Q: The target is arsenate reductase, with this sequence: MSVTIYHNPRCSKSRTTLELLQDKGAELTIVEYLNTPPSALELQNILGMLGMSPRELMRQKEAREAGLDDPALDDEALIAGMVANPIVIERPIVVAGGKARIGRPPEGVLDIL

The starting minibinder is: SIEAELRREFPELSEALMKELIEAFEEESNARLKYVVEELKKTHPQYAEKARRMYEEYVRAEALQ

Predicted complex (target, then binder):
């Protein structure tokens, strides 16, 4: 099964989630999204699979620091903001079989495998 | 502390769900709060809106610091 993880190696939940996926023998694609930010289209697809709005995917402290907590911003502006400031994206995100989960808690990603 | 307040305001939660709720507040994680609220809708539906409202107020207060 082909599995993508949007990974931050400095995040313990992201590391634990990666470890769980490796233990399952998944065919992994690891995206270090801070170095290679998802495109706007990629984020739109991820949000659809997660069933989340852009604001629900954002880390609130980091969004505030980036000026993305402004309630007047629409979804298109927020998605563009996440592309420009990938630190605001909650992590890790796991995509498998057209489904997505955030690895918080890490073991929750096993539900989509 | 926010942990003490959350334990006081949501006394019936399992320890596992309480831990997730505390971490959602401490990290200001919108996604984790959404997860906790969805779990509350299943197990303690009377608390789901309360948790969401308290989180929004908490985040707003933290932004003023």
């Amino acid at each position: 099964m082909s599995v993508t993880i949007y990974h931050n190696p400095r995040c313990s939940k992201s590391r634990t989630t990666l470890e769980l996926l490796q233990d399952k023998g998944a065919e992994l694609t690891i995206v270090e999204y801070l170095n290679t930010p998802p495109s706007a289209l990629e984020l739109q697809n991820i949000l659809g699979m997660l069933g989340m709005s852009p604001r629900e995917l954002m880390r609130q402290k980091e969004a505030r620091e980036a000026g993305l907590d402004d309630p007047a911003l629409d979804d298109e502006a927020l998605i563009a903001g996440m592309v420009a400031n990938p630190i605001v994206i909650e992590r890790p995100i796991v995509v498998a079989g057209g489904k997505a989960r955030i690895g918080r808690p890490p073991e929750g990603v096993l539900d989509i495998l | 502390s926010i942990e003490a307040e959350l334990r006081r305001e949501f006394p019936e939660l399992s320890e596992a769900l309480m831990k997730e709720l505390i971490e959602a507040f401490e990290e200001e994680s919108n996604a984790r709060l959404k997860y906790v609220v969805e779990e509350l809708k299943k197990t303690h539906p009377q608390y789901a809106e309360k948790a969401r409202r308290m989180y929004e107020e908490y985040v707003r207060a933290e932004a003023l610091q």

A: All the structures and outcomes here are computed predictions, and none has been checked by experiment.

Q: What does Tyr55 to Phe do in the binder's fourth helix?

A: It is predicted to impair binding. The ring loses its hydroxyl, but neither version is placed reliably on the target, so contacts cannot explain the loss. The starting design stays.

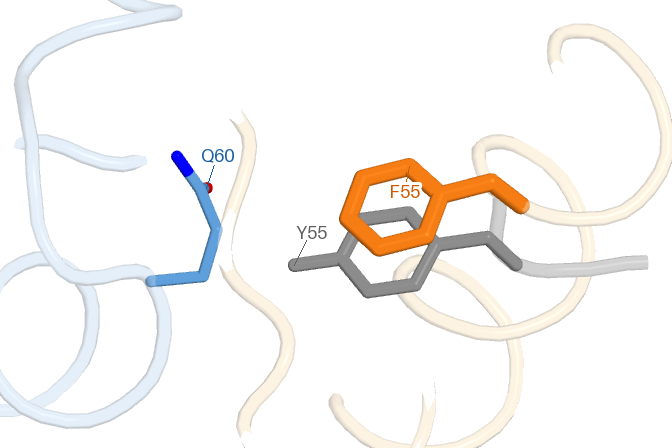
Binder Tyr55 to Phe with target Gln60; the old side chain is gray, the new one orange and target residues blue. These views use one predicted model apiece and draw its polar contacts as dashes; some don't hold up in repeat predictions, and the text doesn't count them.

Q: And Lys34 to Leu, in the binder's third helix?

A: Computed binding goes down, and the substitution is dropped. A charged side chain becomes hydrophobic, again with no dependable complex to interpret.

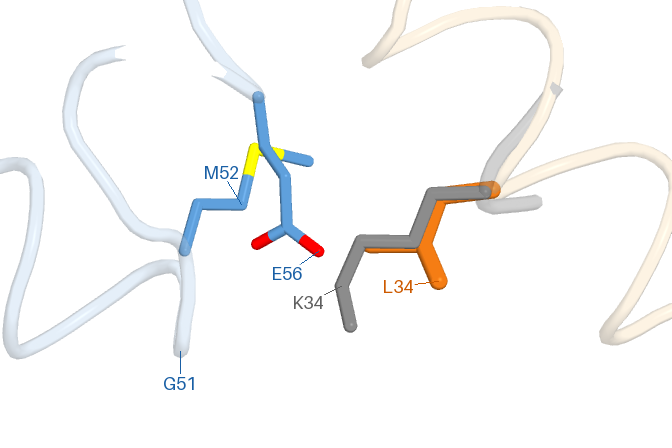
Binder Lys34 to Leu, with target Gly51, Met52 and Glu56.

Q: What about Glu26 to Ile with Glu62 to Arg, in the binder's second and fourth helices?

A: This variant is far more likely to bind, by the model, and becomes the best design so far. The binder now takes a defined position, although its Ile26 only grazes target Lys61 and its Arg62 only grazes target Arg64. Such faint contacts do not explain the gain, and neither substitution can be credited alone.

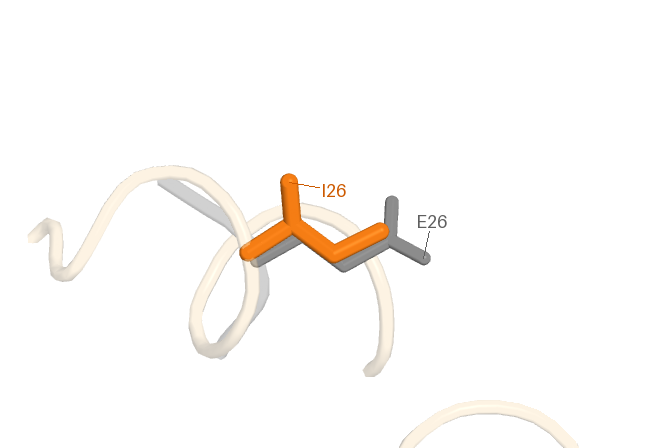
Binder Glu26 to Ile, with no target residue near enough to draw.

Q: Building on that, how does Glu20 to Lys fare in the binder's second helix?

A: Computed binding falls sharply, so Glu20 stays. Either side chain just brushes target Pro105, and binder Tyr35 even gains contacts with target Met52, Arg101 and Ile102. The contacts give no clear cause, though a positive charge may be unwelcome near target Lys13.

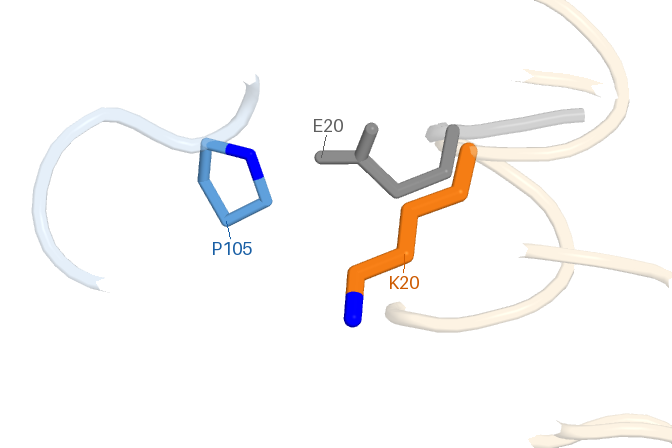
Binder Glu20 to Lys, with target Pro105.

Q: Suppose the binder takes Glu20 to Val together with Lys34 to Ser?

A: The pair is predicted to be very damaging and is discarded. Binder Lys34 otherwise rests against target Met52 and Glu56, and binder Glu20 skims target Pro105; the variant has no reliable placement. Lost lysine packing may matter, but this variant cannot separate the two effects.

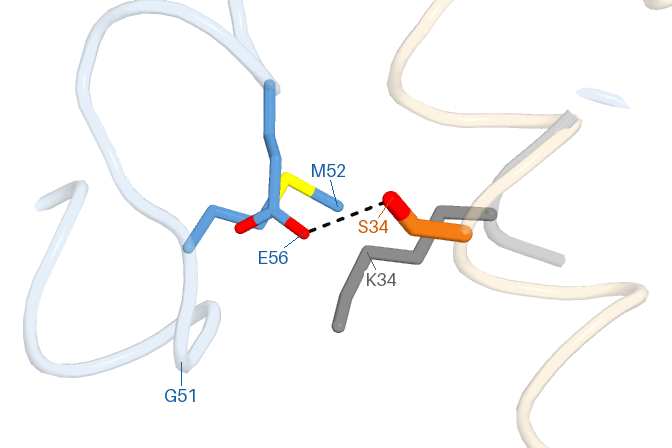
Binder Lys34 to Ser, with target Gly51, Met52 and Glu56.

Q: What comes of Ala16 to Lys and Ala63 to Arg, in the binder's second and fourth helices?

A: By the model, the design is less likely to bind, so neither is kept. Binder position 16 goes from no lasting contact to a salt bridge with target Glu107, and position 63 from a light touch to packing against target Arg64. Bringing two arginines together might offset these gains, but the cause is unclear.

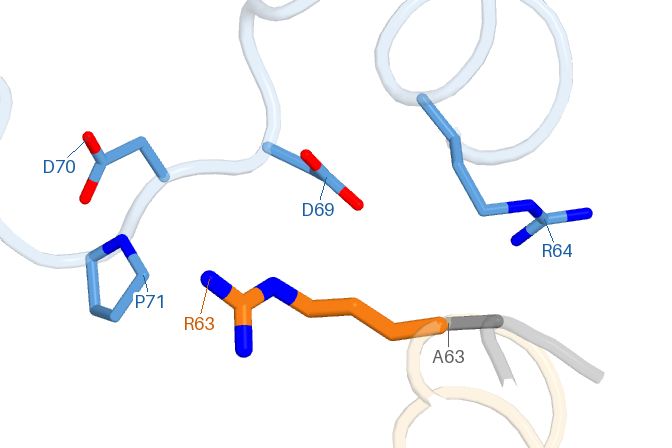
Binder Ala63 to Arg, with target Arg64, Asp69, Asp70 and Pro71.

Q: And Arg32 to Glu with Ala48 to Pro, in the binder's third and fourth helices?

A: Computed binding goes up, and both enter the best design so far. Binder Arg32 sits near the like charges of target Lys13 and Arg104, whereas Glu32 forms salt bridges with both and lies against Arg104. Binder Glu20 also gains a bridge to target Lys13. Position 48 has no lasting target contact either way, so turning repulsion into attraction is the likelier explanation, though it is not isolated.

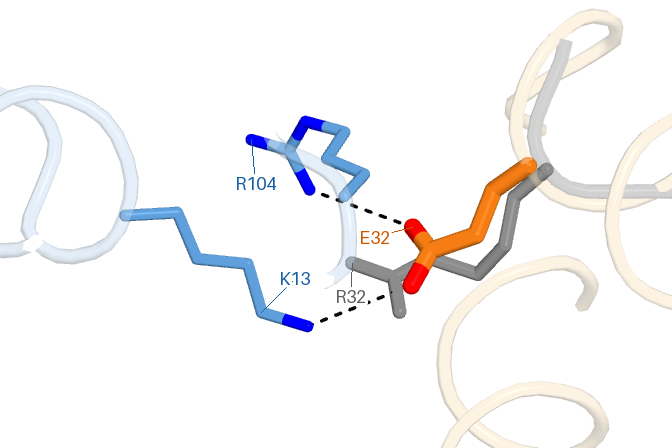
Binder Arg32 to Glu, with target Lys13 and Arg104.

Q: What about Glu28 to Tyr, in a binder loop, with Asn30 to Gln in the helix that follows?

A: Together they are predicted to impair binding severely and are rejected. Binder Glu28 makes a backbone hydrogen bond with target Gln60, packs against Lys61 and pairs with Arg64. Binder Asn30 hydrogen-bonds to target Gln60 and the backbone of Arg55 and Met58, and leans on Glu56. The variant has no settled position, suggesting that one or both larger side chains disrupt this network.

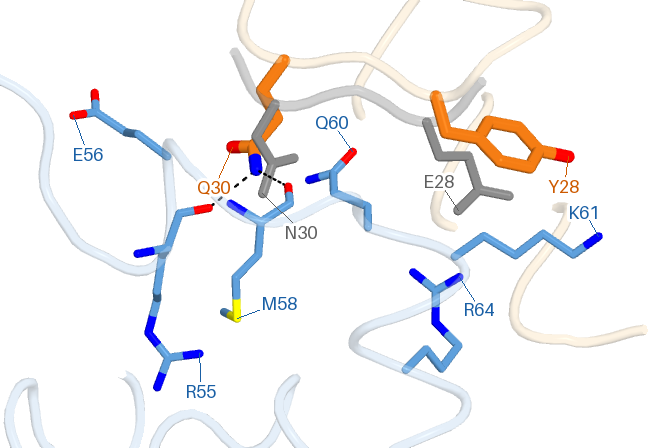
Binder Glu28 to Tyr and Asn30 to Gln, with target Arg55, Glu56, Met58, Gln60, Lys61 and Arg64.

Q: In the same binder loop, what does Ser29 to Pro do?

A: It makes binding far less likely, by the model, and is not kept. The serine hydrogen-bonds to target Glu90, while the proline variant cannot be placed with confidence. Proline donates no hydrogen bond and restricts the backbone, and either could matter.

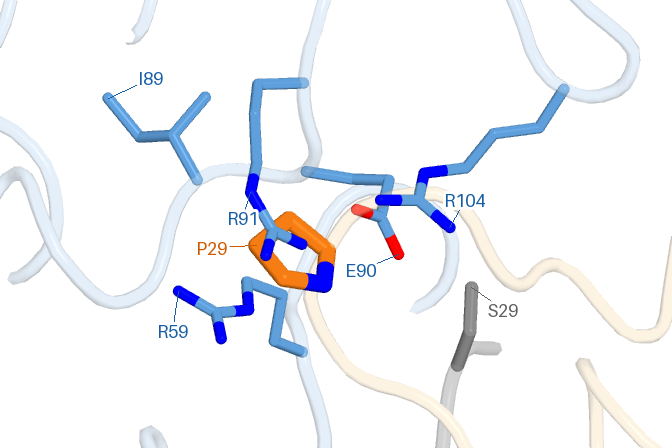
Binder Ser29 to Pro, overlaid on the earlier design's pose, with target Arg59, Glu90, Arg91 and Arg104.

Q: And binder Ser29 to Asn?

A: Computed binding drops steeply here too, so serine remains. No dependable complex replaces the one with the bond to target Glu90. Asparagine can donate hydrogen bonds, so serine's small size and geometry probably count as well.

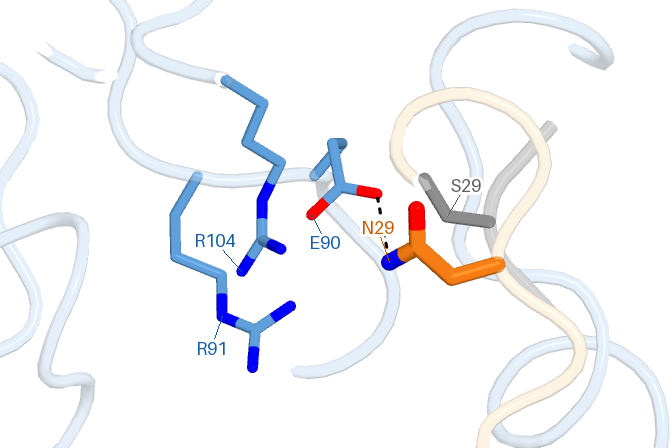
Binder Ser29 to Asn, with target Glu90, Arg91 and Arg104.

Q: How does binder Lys34 to Ser fare by itself?

A: It is predicted to be highly damaging, and lysine is retained. Serine loses the packing against target Met52 and Glu56, presumably because it is too short. This could also account for the earlier result with binder Val20, whose own effect remains unknown.

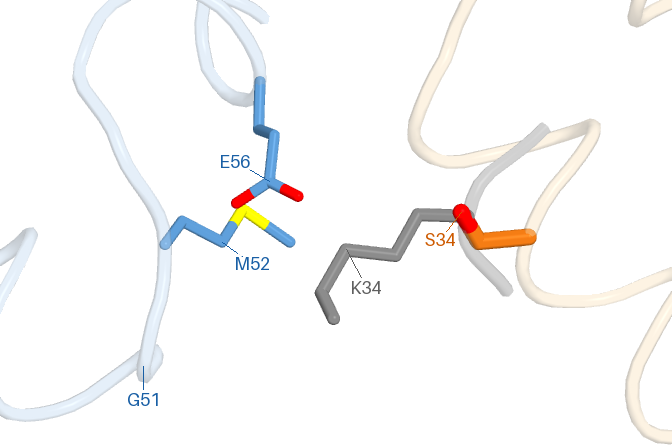
Binder Lys34 to Ser, with target Gly51, Met52 and Glu56.

Q: What happens with binder Glu20 to Tyr?

A: It is predicted to be tolerated, with binding about unchanged, and the best design so far keeps Glu20. Tyrosine still packs against target Pro105 but trades the Lys13 salt bridge for a hydrogen bond to Glu107. Binder Ala31 also loses its contact with target Met52, and binder Glu32 its bridge to target Lys13. The ring and the new bond may compensate.

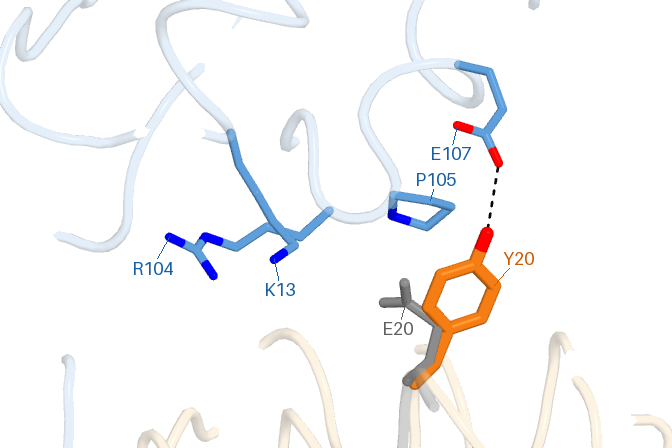
Binder Glu20 to Tyr, with target Lys13, Arg104, Pro105 and Glu107.

Q: And Arg62 to Pro, in the binder's fourth helix?

A: Predicted binding is greatly impaired, so arginine stays. Proline replaces a like-charge approach to target Arg64 with packing, and the backbone of binder Val59 gains a hydrogen bond to that residue. These favorable-looking contacts do not explain the loss; proline may distort the helix.

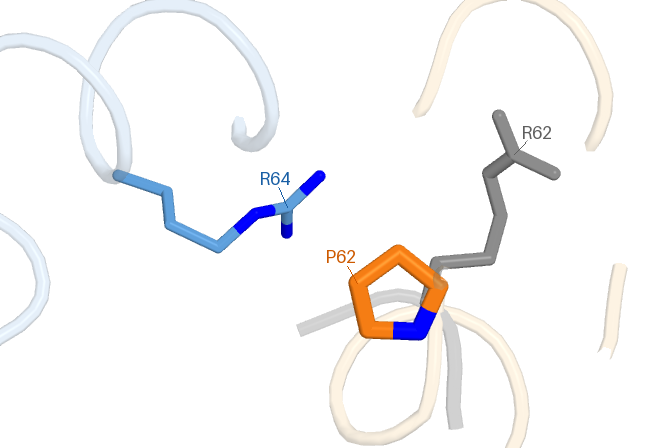
Binder Arg62 to Pro, with target Arg64.

Q: What does Glu23 to Lys do in the binder's second helix?

A: The variant is much less likely to bind, by the model, and is set aside. A salt bridge with target Arg104 gives way to a positive charge beside target Lys13. Binder Asn30 and Ala31 gain some packing, but Asn30 loses contact with target Arg55 and Glu56, and binder Glu20 with target Pro105. Repulsion plausibly shifts the interface.

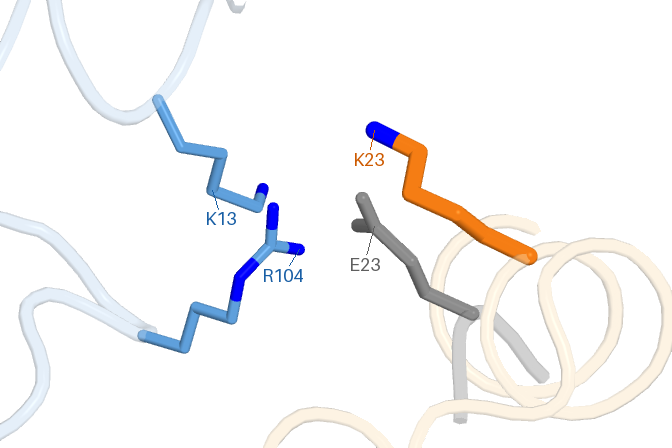
Binder Glu23 to Lys, with target Lys13 and Arg104.

Q: What about Gln46 to Glu, in the loop before the binder's fourth helix?

A: It is predicted to improve binding and joins the best design so far. Neither residue touches the target consistently, so contacts offer no explanation. Long-range attraction or a steadier binder fold is possible.

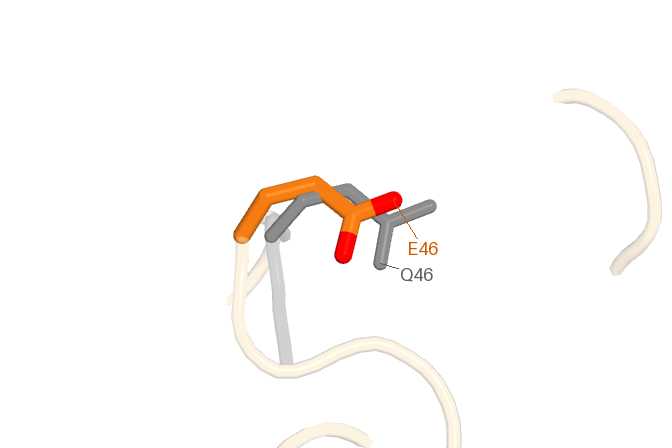
Binder Gln46 to Glu, with no target residue near enough to draw.

Q: And Tyr35 to Asp, in the binder's third helix?

A: Computed binding goes down a long way, and tyrosine is kept. Its ring lies against target Pro105, while the aspartate variant has no reliable placement. A short, charged side chain probably cannot replace that broad packing surface.

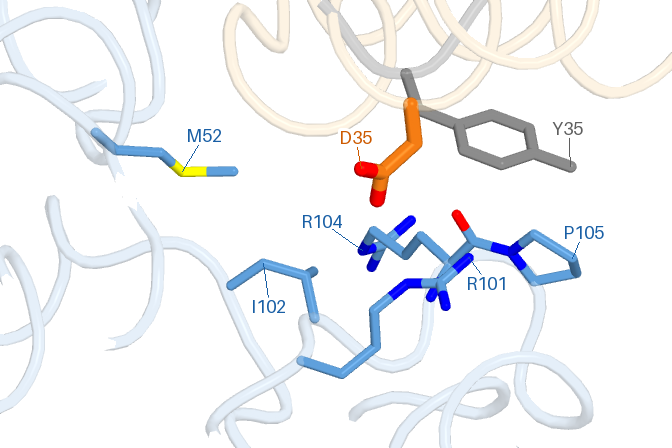
Binder Tyr35 to Asp, with target Met52, Arg101, Ile102, Arg104 and Pro105.

Q: Which design is best overall?

A: The one carrying Glu26 to Ile, Arg32 to Glu, Gln46 to Glu, Ala48 to Pro and Glu62 to Arg. By the model, it is far more likely to bind than the start, and its interface is confidently predicted. Its sequence is: SIEAELRREFPELSEALMKELIEAFIEESNAELKYVVEELKKTHPEYPEKARRMYEEYVRARALQ

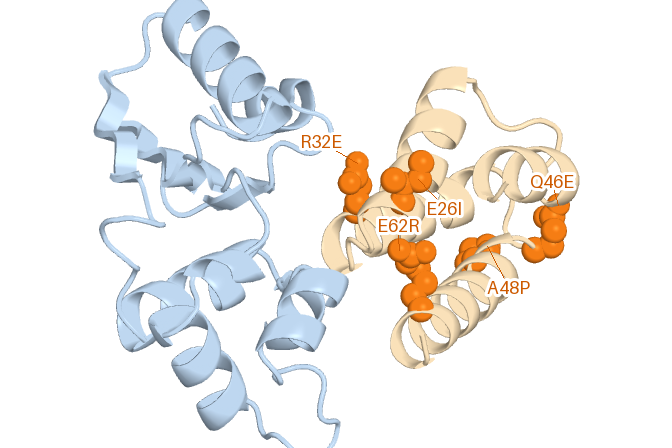
The final complex, with the target pale blue, the binder pale orange and side chains that differ from the start as orange spheres.

Q: What does this target want from a binder?

A: The predictions favor acidic side chains facing target Lys13, Arg91 and Arg104, supplied by binder Glu23, Glu27 and Glu32. Binder position 20, beside target Pro105, accepts glutamate or tyrosine.

They also favor a closely fitted turn of binder Glu28, Ser29 and Asn30, hydrogen-bonded to the target's backbone, Gln60 and Glu90. Packing comes from binder Ala31 against target Met52, the long binder Lys34 against target Met52 and Glu56, and the aromatic binder Tyr35 against target Pro105.

In the binder, the predictions argue against lysine at 20 or 23, proline or asparagine at 29, enlarging 28 and 30 together, short polar side chains at 34 or 35, and proline at 62.